Side-chain replacements in a nanobody against a cyanobacterial acyl carrier protein

Target, an acyl carrier protein from Cyanophyceae: MSQVEILMEKIMTAEAISDKKGHEDLPSKADIQAWIVDYLADLLEIDADEIDVTVPFDGYGLDSAVAVGMTGDLEDWLGQPLDPTLLYDYPTVESFAHHLAKEFEVTA

Starting nanobody (VHH): QVQLVESGGGLVQAGGSLRLSCAASGSISYIITMGWYRQAPGKQRELVAAIKPHRRIDYADSVKGRFTLSRDNAKNTVYLQMNSLKPEDTAVYYCNVRTSEDYWGQGTQVTVSS

Computed backbone of the complex, before any changes:
Amino acid sequence: MSQVEILMEKIMTAEAISDKKGHEDLPSKADIQAWIVDYLADLLEIDADEIDVTVPFDGYGLDSAVAVGMTGDLEDWLGQPLDPTLLYDYPTVESFAHHLAKEFEVTA
Amino acid sequence: QVQLVESGGGLVQAGGSLRLSCAASGSISYIITMGWYRQAPGKQRELVAAIKPHRRIDYADSVKGRFTLSRDNAKNTVYLQMNSLKPEDTAVYYCNVRTSEDYWGQGTQVTVSS
Repeated sequence: MSQVEILMEKIMTAEAISDKKGHEDLPSKADIQAWIVDYLADLLEIDADEIDVTVPFDGYGLDSAVAVGMTGDLEDWLGQPLDPTLLYDYPTVESFAHHLAKEFEVTA
Repeated sequence: QVQLVESGGGLVQAGGSLRLSCAASGSISYIITMGWYRQAPGKQRELVAAIKPHRRIDYADSVKGRFTLSRDNAKNTVYLQMNSLKPEDTAVYYCNVRTSEDYWGQGTQVTVSS
């Protein structure tokens, strides 16, 4: 039935709204930082302007399970695997985003 | 640079339906959120429906079950299907796309009469 096919198409379109993956462009520090800021703001139910990118993630009360979840969601958005243990080496939004942006630039 | 063009607003009787569309053009890499906000006269702009980083689609409680957000990836167009419209849904509806920058449409008027 064409009615069912049209409905299924609309449902799949609604469920498939997502960011592009596998870009030829490299993500910038600003791209990554804005994503993490918005993620934290939504998670903590505060305005993005209240996120200080120099405060360590644990300063916002994020436990390890939440932090791993964030890196998984970021991995999906970037289209590339991420090592969640990098958060121990780069424990702020700014330092983490900076490291990731540089890491992508090294790939030639 | 993202340019947004909204359409589909208008006058409709209570219980009716409208479909808003927002066509995005320009550089569209690394979109963080896409969605719709609305503003009634004398009120602050409020979220209606959006894709957010940790959720697939987030709806305002007042529209949940009545409105559906969708995207046509081939056309870089997002849609808001609005069903069972009420007079309280009367507002200017704005498309929003956020990258590292924040882009807004010009707004489209929706008026629901009883």

The target site comprised helical residues Ala30, Asp31, Ala34, Trp35, Asp38, Tyr39, Asp42, Asp73, Trp77 and Leu78, and loop residues Asp25, Leu26 and Pro27. Numbering is sequential along each chain and follows no antibody scheme. All structures and binding effects described here were computed rather than measured.

The first variant combined K52L and I57V in CDR2. Binder Lys52 had grazed target Asp42, while Ile57 had no consistent contact. Predicted affinity declined sharply, and no reliable complex emerged. Losing a positive charge beside an aspartate may have mattered, but the replacements were not separated.

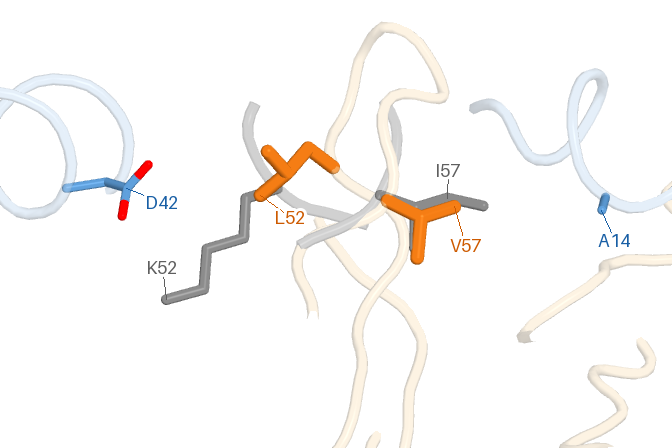
K52L and I57V on the earlier pose, with target Ala14 and Asp42; old side chains are gray, new ones orange and target residues blue. Only one of the repeated predictions is pictured each time, with dashes for its possible hydrogen bonds; the text counts only contacts that most of the models share.

K52R was paired with R98I, which replaced the CDR3 arginine salt-bridged to target Asp38. The pair was predicted to be strongly detrimental, leaving the binding mode uncertain. Isoleucine cannot form that bridge, although either replacement could have contributed.

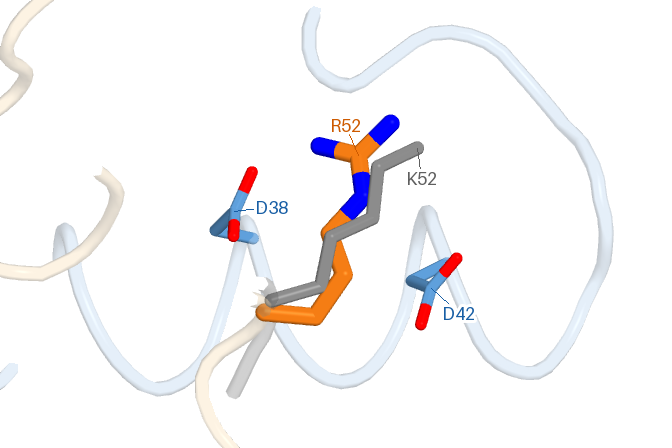
K52R with target Asp38 and Asp42.

Y30F and I32L altered CDR1. Binder Tyr30 had rested against target His23, Leu26, Pro27, Asp31, Trp77 and Leu78 and hydrogen-bonded to the Asp25 backbone; Ile32 had lain against Ala34, Trp35 and Asp38. This variant was predicted to bind far worse than the starting design. Without a dependable structure, the loss could not be assigned to either position.

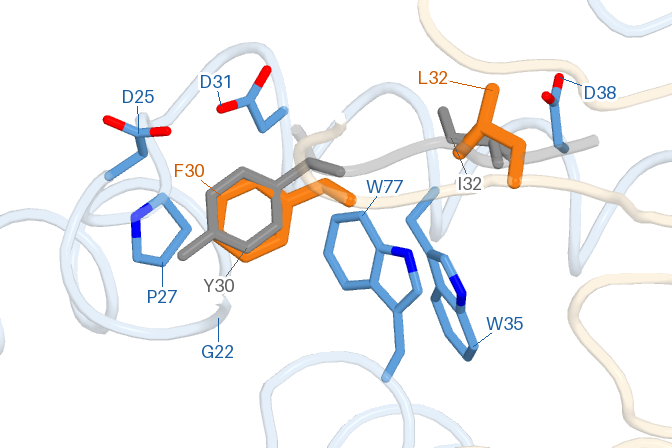
Y30F and I32L with target Asp25, Pro27, Trp35, Asp38 and Trp77.

I31K and K52N replaced binder Ile31, whose backbone hydrogen-bonded to target Trp77, and the lysine near target Asp42. The model estimated that they greatly diminished binding. It could not place the nanobody with confidence, and the cause remained unresolved.

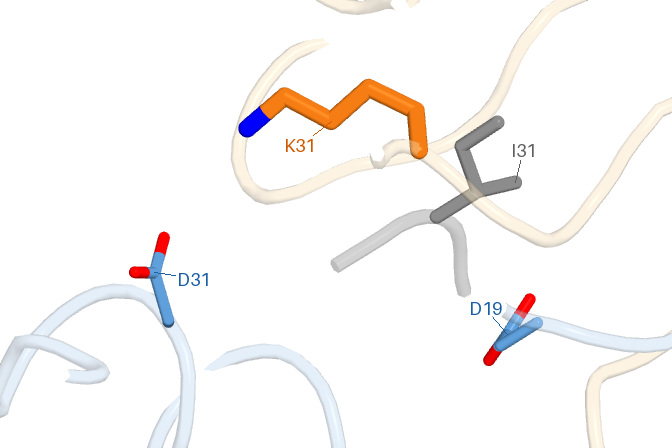
I31K on the earlier pose, with target Asp19 and Asp31.

I32Y alone replaced the isoleucine lying against target Ala34, Trp35 and Asp38. Predicted affinity worsened greatly, with no trustworthy pose. The aromatic ring was probably too bulky for this spot on the helix.

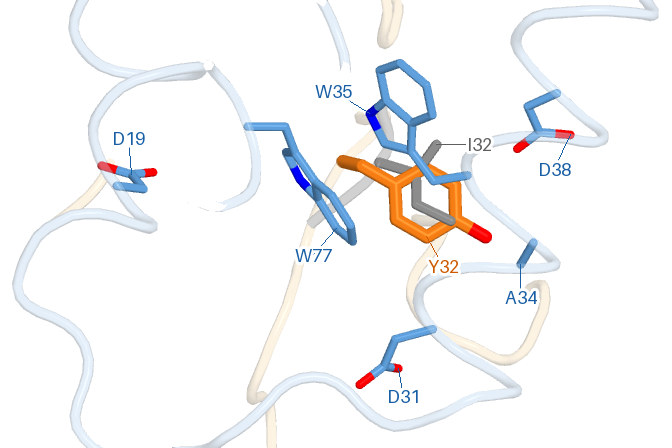
I32Y with target Ala34, Trp35, Asp38 and Trp77.

I31L and I32N changed both CDR1 isoleucines, which had contacted target Trp77 and the surface around Trp35, respectively. Computed affinity fell steeply, and the complex was poorly defined. Polar asparagine may have suited that surface badly, though both replacements also removed β-branching, which restricts backbone conformation.

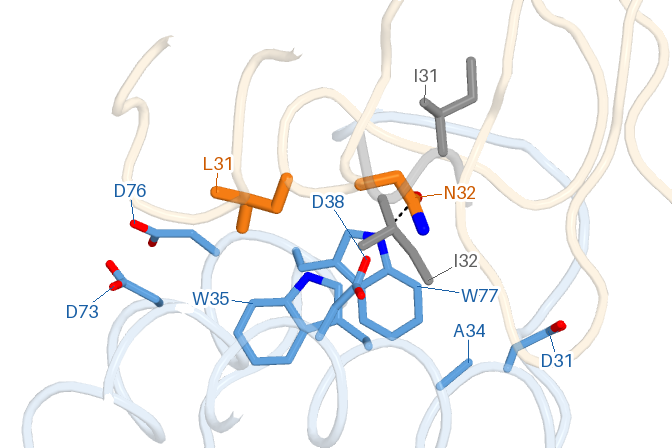
I31L and I32N with target Ala34, Trp35, Asp38 and Trp77.

H54G removed a CDR2 histidine that had touched target Tyr39 and hydrogen-bonded to Asp42. The replacement was predicted to be beneficial, and this variant became the best design so far. Gly54 only brushed target Trp35, Tyr39 and Asp73, but the nanobody repositioned, with its Arg56 salt-bridged to Asp42. A smaller, more flexible residue may have let the loop settle more favorably.

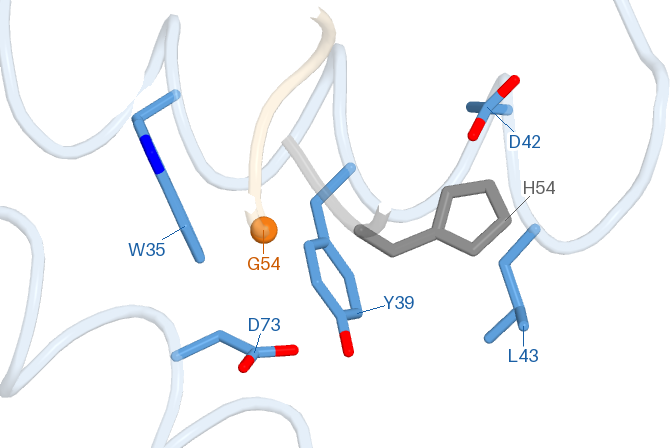
H54G with target Trp35, Tyr39, Asp42 and Asp73.

R56Y replaced that bridging CDR2 arginine. The variant was predicted to bind worse than the best design so far. Tyr56 lay against target Asp42 and hydrogen-bonded to it, but the nanobody moved and its Tyr30 lost contact with target Leu78. A neutral hydrogen bond apparently could not substitute for the charge pair.

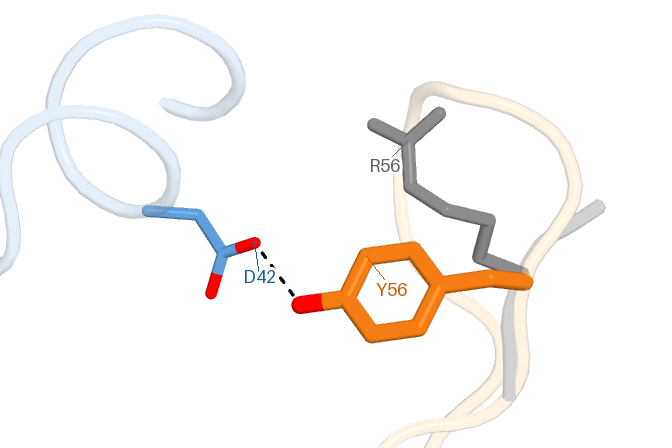
R56Y with target Asp42, the earlier binder overlaid on the new pose.

Y30F alone removed the hydroxyl from binder Tyr30, which had hydrogen-bonded to the target Asp25 backbone and contacted Leu26, Pro27, Trp77 and Leu78. The model estimated essentially unchanged binding, and the replacement was not retained. Phe30 touched all five residues without the hydrogen bond, suggesting that the ring mattered more than the hydroxyl.

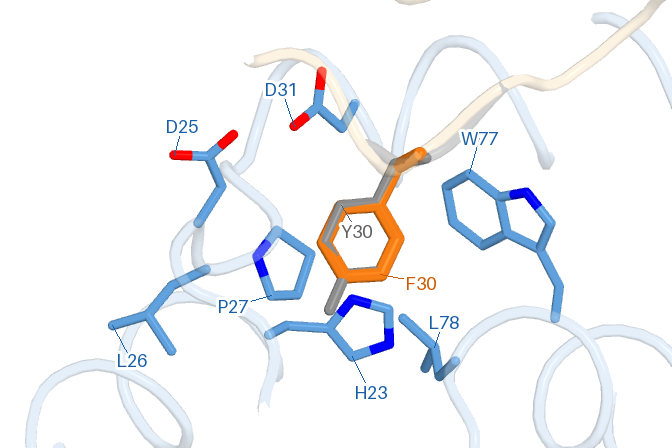
Y30F with target Asp25, Leu26, Pro27, Trp77 and Leu78.

K52R alone lengthened the binder side chain now resting against target Asp42. Predicted affinity worsened. Arg52 kept that contact and gained a salt bridge to target Asp38, while the binding orientation changed. The contacts did not explain the decline, but an added bridge evidently did not guarantee a better prediction.

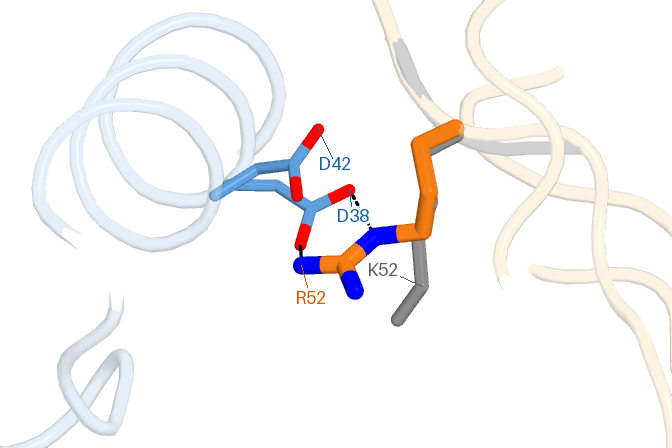
K52R with target Asp38 and Asp42, the earlier binder overlaid on the new pose.

S29A and R55G replaced a CDR1 serine hydrogen-bonded to the target Glu24 backbone and a CDR2 arginine salt-bridged to target Asp76. Computed affinity improved, and both were carried forward with H54G. Neither new residue made a consistent contact, so the contacts offered no explanation. Consecutive glycines may have relaxed CDR2, but neither replacement could be credited individually.

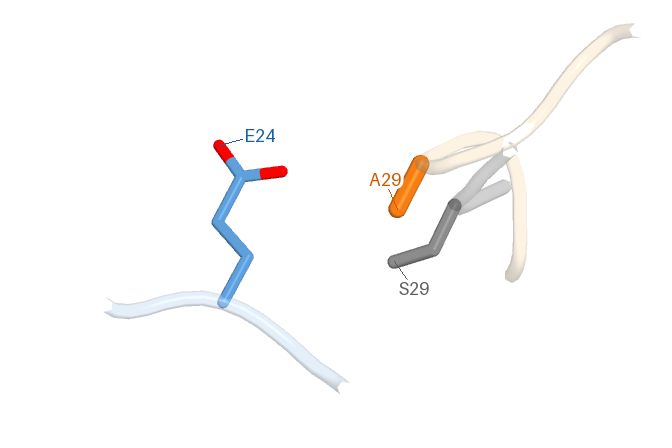
S29A with target Glu24.

Y30F, I32V and R98K were then combined. Binder Tyr30 had spanned target Asp25 to Pro27, Trp77 and Leu78; Ile32 had touched Ala34, Trp35, Asp38 and Trp77; Arg98 had bridged to Asp38. The combination was predicted to be severely detrimental and yielded no credible complex. Since Y30F had been neutral alone, the shorter side chains at 32 and 98 were the likelier causes.

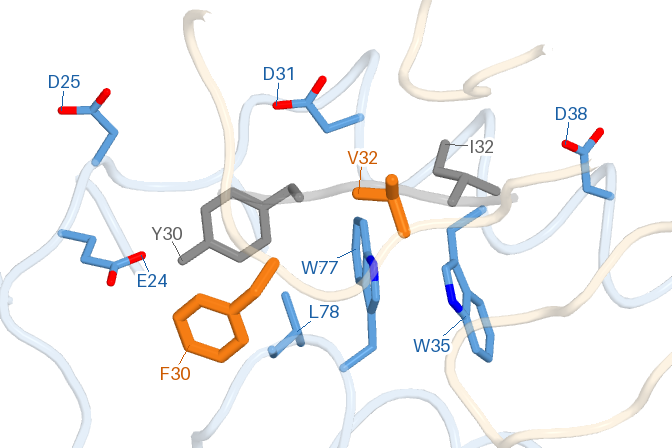
Y30F and I32V on the earlier pose, with target Asp25, Trp35, Asp38, Trp77 and Leu78.

R56S replaced the arginine paired with target Asp42. The variant was expected to bind less well than the best design so far. Ser56 hydrogen-bonded to Asp42 in an altered pose. As with tyrosine, loss of the positive charge was the likely reason.

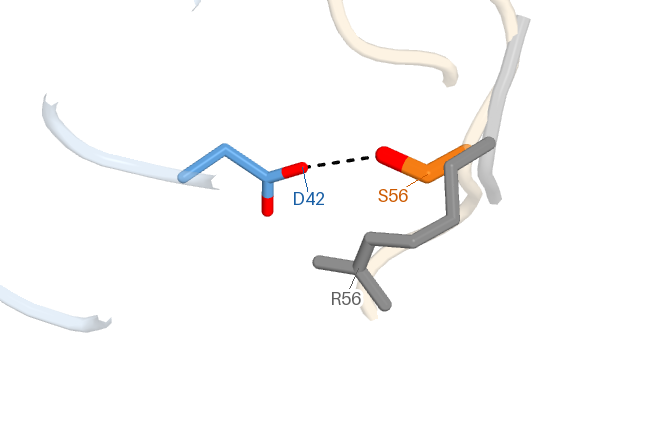
R56S with target Asp42.

I28T, Y30F and R98K replaced a CDR1 isoleucine without lasting target contact, the tyrosine between target Pro27 and Trp77, and the arginine bridged to target Asp38. The model estimated that they boosted binding, and all three were retained. The nanobody adjusted its position; Thr28 made no consistent contact, Phe30 kept the tyrosine's neighbors and Lys98 kept the bridge. The source of the gain was unclear, but tolerance of Y30F and R98K here implicated I32V in the earlier triple variant's decline.

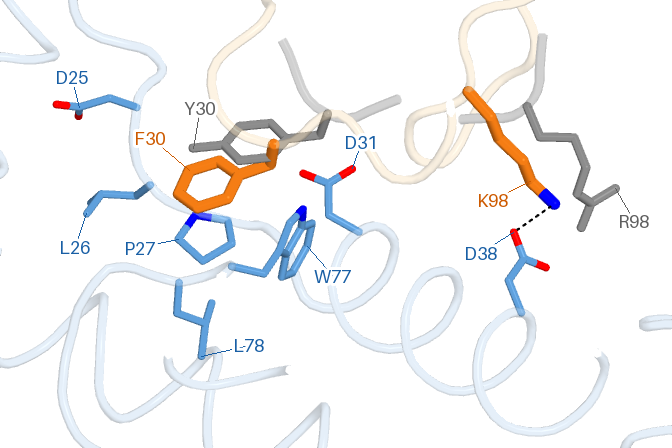
Y30F and R98K with target Asp25, Leu26, Pro27, Asp38, Trp77 and Leu78.

I31H replaced the CDR1 residue whose backbone hydrogen-bonded to target Trp77. Predicted affinity worsened drastically, and no convincing pose was obtained. A backbone bond does not itself require isoleucine, so the side chain may have helped to shape the loop.

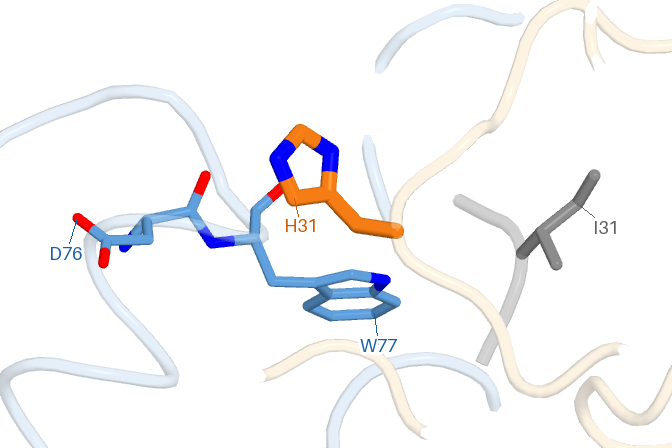
I31H on the earlier pose, with target Asp76 and Trp77.

F30M and T99V replaced the binder ring lying among target Asp25, Leu26, Pro27, Trp77 and Leu78, and a CDR3 threonine that had skimmed target Asp31 and Ala34. Computed affinity declined markedly. Met30 reached only Pro27 and Trp77, while Val99 kept the threonine's slight contacts. The nanobody also moved, and its Ser100 lost a backbone hydrogen bond to target Asp31. Methionine probably covered the patch less well than a flat ring, although T99V may have contributed.

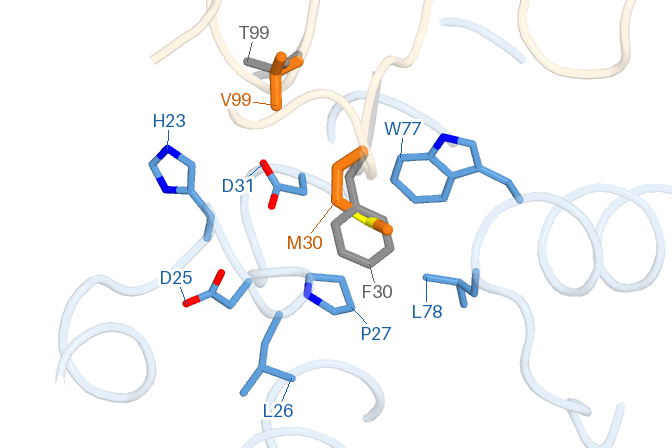
F30M and T99V with target Asp25, Leu26, Pro27, Asp31, Trp77 and Leu78.

The best design overall carried I28T, S29A, Y30F, H54G, R55G and R98K. It was predicted to bind far better than the starting nanobody, through a confidently modelled interface.

Final sequence: QVQLVESGGGLVQAGGSLRLSCAASGSTAFIITMGWYRQAPGKQRELVAAIKPGGRIDYADSVKGRFTLSRDNAKNTVYLQMNSLKPEDTAVYYCNVKTSEDYWGQGTQVTVSS

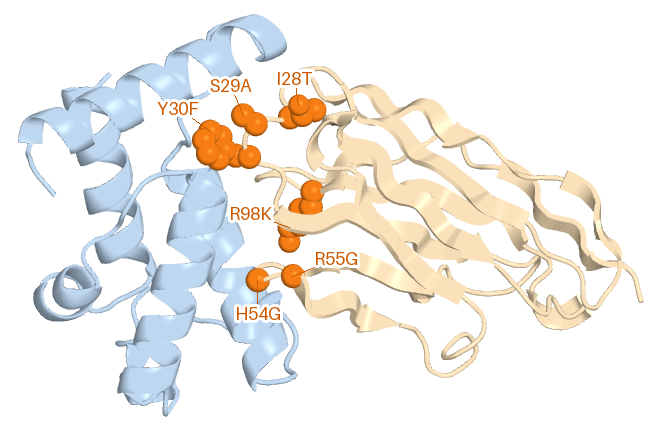
The final complex, with the target pale blue, the binder pale orange and side chains differing from the start as orange spheres.

The predictions favored a binder that covered this target's nonpolar patch with CDR1 and met its aspartates with particular basic residues. Binder position 30 suited an aromatic ring, tyrosine or phenylalanine, against target Leu26, Pro27, Trp77 and Leu78. Isoleucine was preferred at 31, bonded through its backbone to Trp77, and at 32, against Ala34, Trp35, Asp38 and Trp77. Every variant altering either isoleucine was predicted to bind far worse, although only I31H and I32Y were tested alone.

The favored basic residues were arginine at 56 for target Asp42, lysine or arginine at 98 for Asp38, and lysine at 52. Glycine was favored over histidine at 54 and accommodated at 55. Binder Pro53, against target Trp35, Asp38 and Tyr39, and Ser100, hydrogen-bonded to Asp31, also contributed contacts but were never varied. The predictions argued against replacing the isoleucines at 31 and 32, losing the ring at 30, neutralizing 56, or assuming that every additional salt bridge would help.